The site on this tail fiber assembly protein from Enterobacteriaceae posed a problem of mixed chemistry. Its helices and a neighbouring loop placed leucine, isoleucine and methionine beside amides and acidic groups, so a binder had to cover nonpolar surface without stranding polar atoms. The binder was a nanobody, numbered here sequentially along its chain, as is the target.

Target sequence: MKYYFLDGAFYIDGLNNHIPDNAIEISSDEYHRLFDGQANGKIISAGNDGHPVLQEPIGLTREEEVARGEQKKQSLIDSAMQSISVLQMKLLAGRMLTDAETTRLNAVLDYIDAVQVIDTSTAPDINWPDFPVV

Starting nanobody: QVQLQESGGGLVQAGGSLRLSCAASGRTDGIRLMAWFRQTPGKEREFVAAIYMRVGFTLYADSVKGRLTISRGNAKNTVSLQMNVLKPDDTAVYYCAALSKDQSGNYGYWGQGTQVTVSS

Computed backbone of the complex, before any changes:
Amino acid sequence: MKYYFLDGAFYIDGLNNHIPDNAIEISSDEYHRLFDGQANGKIISAGNDGHPVLQEPIGLTREEEVARGEQKKQSLIDSAMQSISVLQMKLLAGRMLTDAETTRLNAVLDYIDAVQVIDTSTAPDINWPDFPVV
Amino acid sequence: QVQLQESGGGLVQAGGSLRLSCAASGRTDGIRLMAWFRQTPGKEREFVAAIYMRVGFTLYADSVKGRLTISRGNAKNTVSLQMNVLKPDDTAVYYCAALSKDQSGNYGYWGQGTQVTVSS
């Protein structure tokens, strides 16, 4: 069987109804080698000369993974601080919190403390604590 | 029990600077927030600045924003109040306060205060 490649698509003479005129003929050995690579998690793309090549999947660098972890850390802290903003205003005004408000304030501050000390250099394997439901 | 000790008050000319310090001692591992308040005779105590001791988030009264800076000190469980461009209206007794996890609902620990006097 004859095999052809154009722009990420494969064609087989005798199986496909139409093969583009500018498709590149590839050997049976190269066809099977490319699909063995794909089965092992690589991607098939067009090279600079139009021939098919195997590439590693696009993923985040380690630096990008750590930066995403830091961004999530800050987002969790900011959201938690916002969730107690009314309690902060009461404290600044010198007003008493209720027992329920005090319980919630302490739970949220404990959560913020736990998030703050998380080591993001272990990204993406980070265990974020759950936000308190009180 | 937590004890708070203020220091750094005194007399200064208008436009001058002072740095106040507050050190917490005793059972300090539950302290969440430390703050500065001030009071002039015949007036209610007013909030000046606060800092969340672990995350470093700061809050300021509008009247002092941009002139006063709260920060954590070099020693554990200390805070400083850097006071710049002082005005006669800043004359007051300055109190350090702490909110601890073992307190219900308000600043439960207070220092004895330090006098700041700004002359014209």

A script chose the mutations, applying each set to the best design so far, the incumbent. All structures and binding changes were computational predictions, and none was observed experimentally. Mutations always refer to the binder.

## Y52->M and L59->V

Were the binder to take on Y52->M and L59->V, the predicted result would be a large loss of binding. In CDR2, Y52 had lain against target M81, Q88 and L109 and hydrogen-bonded to Q88, while L59 had touched target L92. The variant could not be placed reliably. Losing the ring or shortening the leucine may have been responsible, and the starting design stayed.

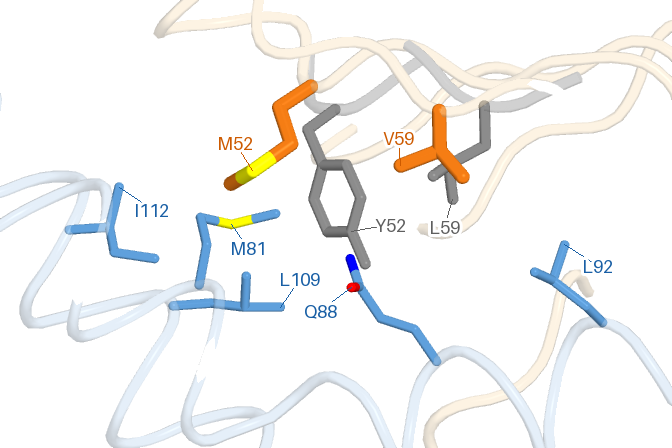
Y52->M and L59->V near target M81, Q88, L92 and L109, with old side chains gray, new ones orange and target residues blue. In every panel, a dashed line is a polar contact in that particular model; the text counts only contacts that most of the models share.

## R32->V, Y52->I and K101->R

Together, R32->V, Y52->I and K101->R rendered the binder far less potent in the prediction. R32, in CDR1, had formed salt bridges with target D110 and D113 and hydrogen bonds to target N106 and the L109 backbone. K101, in CDR3, had also paired with D110. No credible complex emerged. Arginine kept the charge at 101, so suspicion fell more on valine and isoleucine, which lack polar side-chain groups.

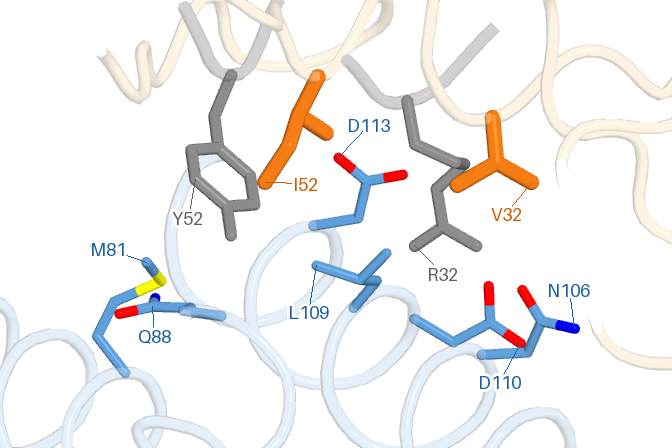
R32->V and Y52->I near target M81, Q88, D110 and D113.

## Y52->F

When Y52->F was applied, predicted binding went up, and the variant became the incumbent. The ring still covered target M81, Q88 and L109, although the hydrogen bond to Q88 was gone. Elsewhere, binder L33 and F37 reached target L91 and G94, respectively, and binder Y107 exchanged packing on L91 for a hydrogen bond to its backbone. These adjustments may have outweighed the missing hydroxyl.

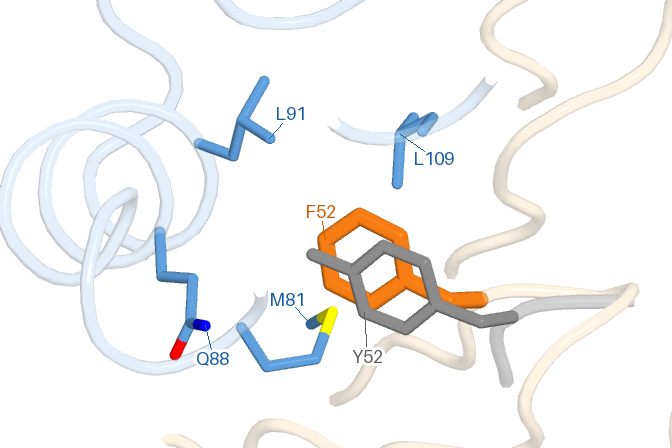
Y52->F beside target M81, Q88, L91 and L109.

## R32->Y and F52->Y

The variant carrying R32->Y and F52->Y was predicted to bind less strongly than the incumbent, and was dropped. The nanobody shifted on the target. Y32 gave up the arginine's salt bridges and hydrogen-bonded to target Q88, while Y52 touched M81 and Q88 but no longer L109. Leaving the target's aspartates without a partner at 32 plausibly contributed.

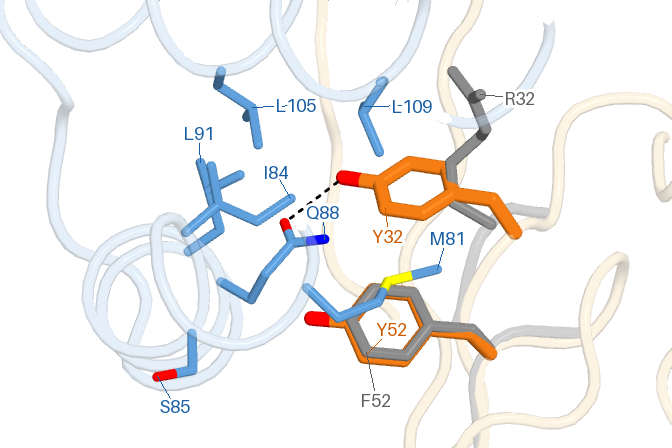
R32->Y and F52->Y near target M81, Q88 and L109, with the old binder laid onto the new pose.

## L99->G and Y107->N

Modelled binding after L99->G and Y107->N deteriorated sharply. Both CDR3 residues had faced target L91, with L99 grazing it and Y107 bonding to its backbone. The variant had no dependable docking position, perhaps because glycine and asparagine offered little to cover an exposed leucine.

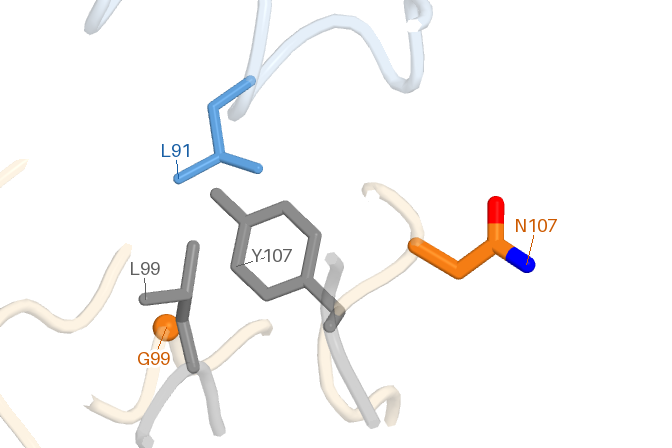
L99->G and Y107->N beside target L91.

## L33->G and F57->W

Had the binder adopted L33->G and F57->W, a large loss of binding would have been expected. L33, in CDR1, had rested on target L91, and F57, in CDR2, on target M81. The binding geometry became uncertain. Glycine may have loosened its loop, or tryptophan may have crowded the helix, but the effects could not be separated.

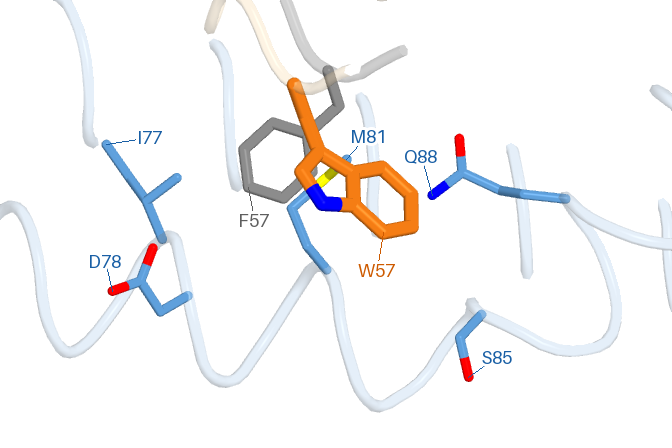
F57->W near target I77, D78, M81 and S85.

## S104->A, N106->R and Y107->F

The CDR3 mutations S104->A, N106->R and Y107->F made the binder more potent by prediction, and all were carried forward. F107 replaced a backbone hydrogen bond with packing against target L91 and L92. A104 only brushed the surface, and R106 met target M96 more lightly than the asparagine had. Binder L59 and L99 gained contact with L92 and L91, respectively, as L33 and F37 lost theirs with the target. Better coverage of the leucines was a reasonable explanation, although no mutation was tested alone.

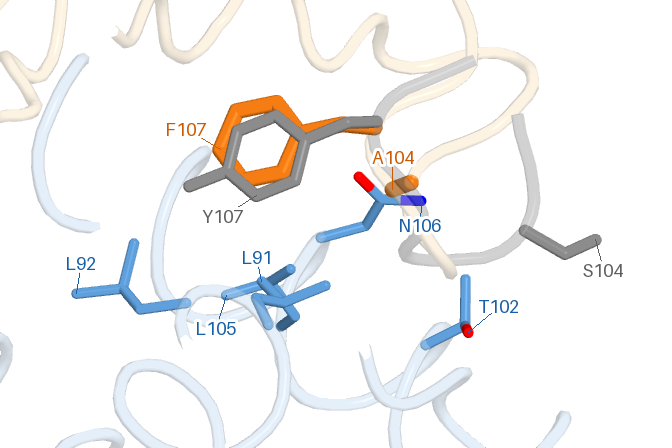
S104->A and Y107->F near target L91, L92, T102 and L105, with the old binder laid onto the new pose.

## L59->I

With L59->I applied, computed binding stayed about flat. Both isomers lay against target Q88 and L92, suggesting that this spot was indifferent to where the side chain branched. The incumbent kept its leucine.

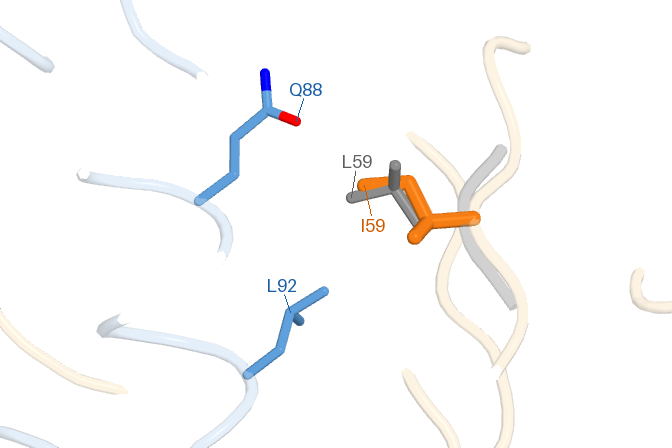
L59->I beside target Q88 and L92.

## R32->S, G105->F and F107->Y

The R32->S, G105->F and F107->Y variant was predicted to bind far less strongly than the incumbent, and no convincing arrangement was found for it. Serine could not reproduce the arginine's salt bridges to target D110 and D113. Binder G105 had made a backbone-to-backbone hydrogen bond with target L97, an approach that a bulky ring might obstruct. Tyrosine at 107 had been accommodated earlier, making it the less likely cause.

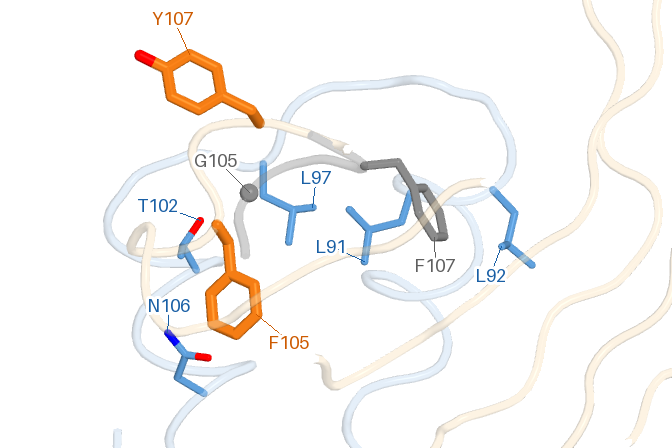
G105->F and F107->Y near target L91, L92 and L97, with the variant laid onto the earlier design's pose.

## R32->I, V55->W and G105->V

Predicted binding following R32->I, V55->W and G105->V fell steeply, and the complex was again poorly defined. Isoleucine removed the charge facing target D110 and D113, tryptophan added bulk where V55 in CDR2 had fitted against target I112 and Q116, and valine placed a branched side chain at the backbone contact with target L97. Any of these could have been enough.

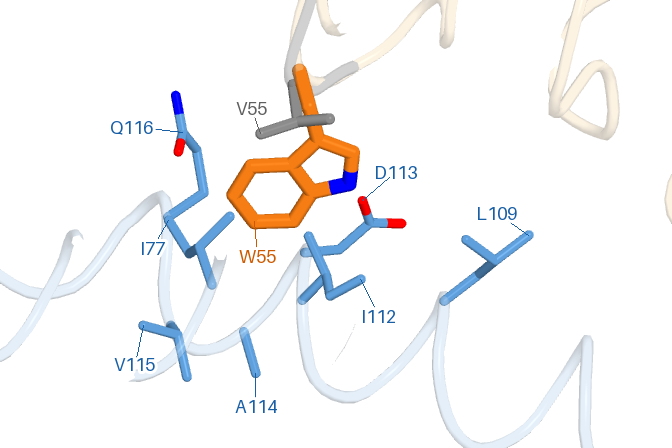
V55->W near target I112, D113 and Q116, with the variant laid onto the earlier design's pose.

## F52->Y

Were the binder to take on F52->Y alone, the computed result would be an improvement in binding, and this variant succeeded the incumbent. Tyrosine kept the ring's contacts with target M81, Q88 and L109 and restored the hydrogen bond to Q88. Since removing this hydroxyl had been favored earlier, its value apparently depended on the rest of the interface, where CDR3 had since changed.

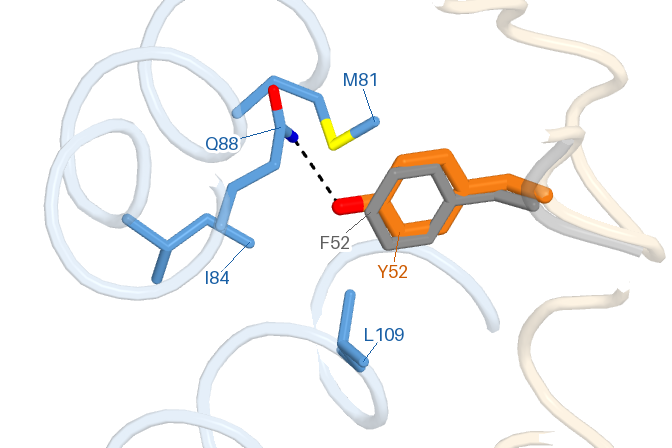
F52->Y beside target M81, I84, Q88 and L109.

## R32->Y and F57->K

R32->Y with F57->K rendered the binder more potent in the model, and both mutations were retained. In place of the arginine's salt bridges, Y32 hydrogen-bonded to target D110 and the backbone of target N106 while its ring lay on L109 and D110. K57 maintained contact with target M81, presumably through its methylenes, and binder L59 lost touch with L92. Unlike in the earlier Y32 variant, the tyrosine engaged D110 rather than Q88, which may explain the different outcome.

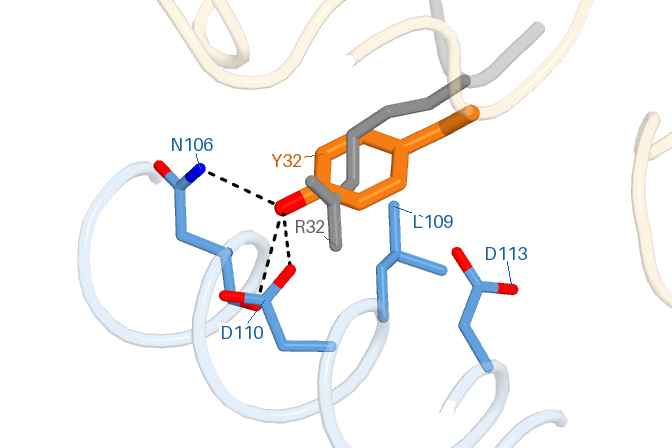
R32->Y beside target N106, L109, D110 and D113.

## Y32->N, K57->E and L59->N

When Y32->N, K57->E and L59->N were applied, expected binding went down markedly. N32 still touched target L109 but lost the bonds to D110 and the N106 backbone, probably for lack of reach. E57 stayed on target M81, though it brought negative charge to an already acidic target. N59 traded packing on target Q88 for a hydrogen bond, which evidently did not compensate.

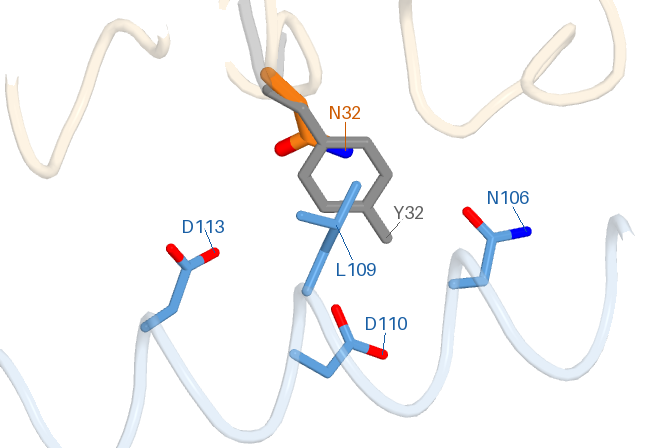
Y32->N beside target N106, L109, D110 and D113.

## K57->M

The K57->M variant was computed to bind about as strongly as the incumbent, which remained in place. Methionine lay against target M81 as lysine had, so a positive charge seemed unnecessary here. The salt bridge between binder R54 and target D113 also disappeared without evident net cost.

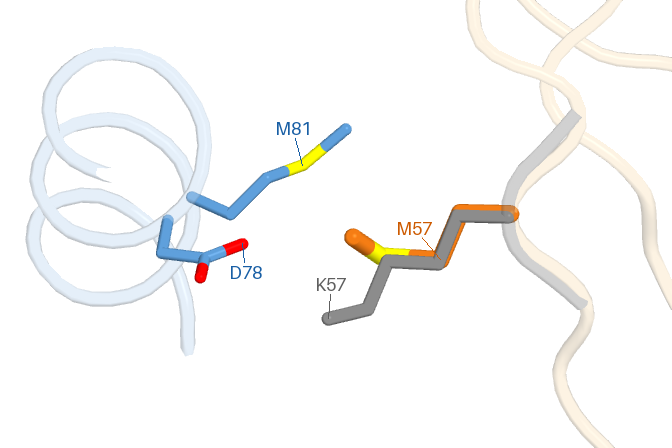
K57->M beside target D78 and M81.

## Y32->F

Modelled binding after Y32->F deteriorated greatly. Phenylalanine stayed on target L109 but lost the packing on D110 and the hydrogen bonds to D110 and the N106 backbone. Binder K101 also lost its backbone hydrogen bond with target N106. Because only a hydroxyl had been removed, this variant pointed directly to that group as an anchor for the surrounding polar contacts.

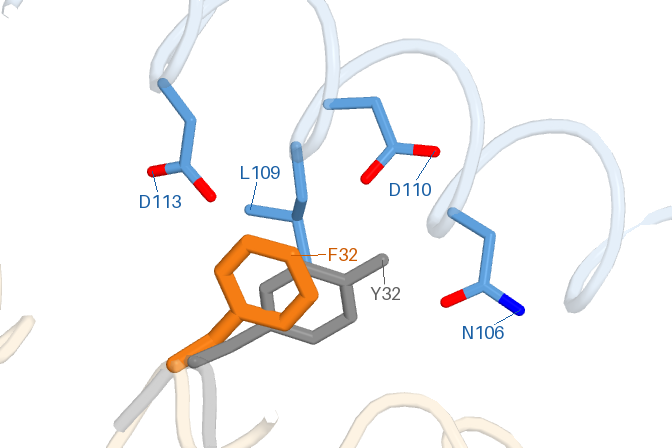
Y32->F beside target N106, L109, D110 and D113.

## G105->L, R106->I and F107->N

Had the binder acquired G105->L, R106->I and F107->N, a severe loss of binding would have been predicted. The backbone bond from 105 to target L97 and the packing of 107 on L91 and L92 vanished, and neither new residue found a stable partner. I106 lay on target L91 and L105 instead of M96. As the nanobody moved, Y32 left target D110 and N106 for Q88, suggesting that CDR3 helped to position CDR1.

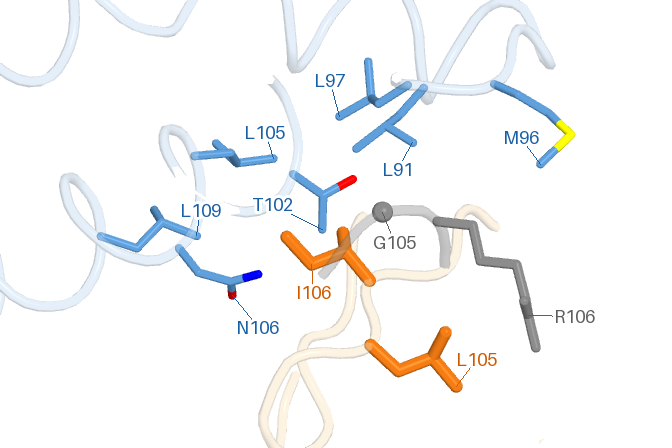
G105->L and R106->I near target L91, M96, L97 and L105.

## R54->S

R54->S left the binder neither appreciably more nor less potent by prediction, and was not adopted. In CDR2, R54 had lain against target D113 and V117 and formed a salt bridge with D113, whereas serine simply hydrogen-bonded to D113. The ion pair therefore appeared dispensable.

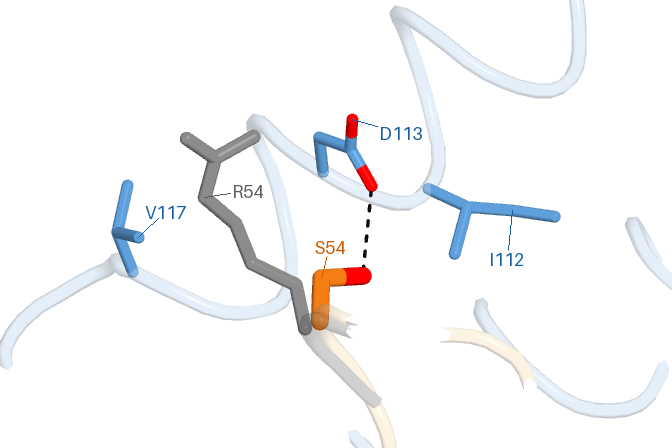
R54->S beside target I112, D113 and V117.

## The resulting interface

The best design carried R32->Y, F57->K, S104->A, N106->R and Y107->F, with position 52 back at tyrosine. It was predicted, with a confidently modelled interface, to bind far better than the starting nanobody.

Final nanobody: QVQLQESGGGLVQAGGSLRLSCAASGRTDGIYLMAWFRQTPGKEREFVAAIYMRVGKTLYADSVKGRLTISRGNAKNTVSLQMNVLKPDDTAVYYCAALSKDQAGRFGYWGQGTQVTVSS

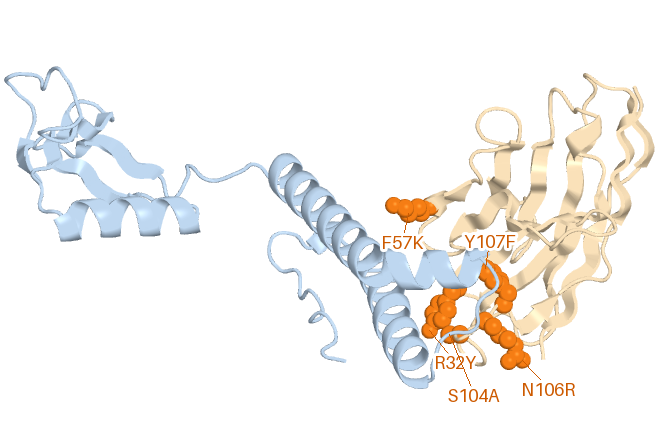
The whole final complex, with the target pale blue, the binder pale orange and side chains that differ from the start as orange spheres.

The predictions favored a long hydrogen-bond donor at binder position 32, able to lie along target L109 and reach D110, which binder K101 also engaged. Arginine served, and tyrosine did so once CDR3 had changed. Position 52 suited an aromatic ring over target M81 and L109, with a hydroxyl for Q88 in the final context. Target L91 and L92 called for nonpolar cover, supplied by binder L99, F107 and framework F47, while glycine at 105 allowed backbone pairing with target L97. There was more latitude at 54 (arginine or serine), 57 (lysine or methionine) and 59 (leucine or isoleucine).

The clearest change to avoid was removal of the Y32 hydroxyl. Short or aliphatic residues at 32, nonaromatic residues at 52, larger residues at 105, asparagine at 107 and tryptophan at 55 or 57 were also disfavored in the predictions, although each was examined only alongside other mutations.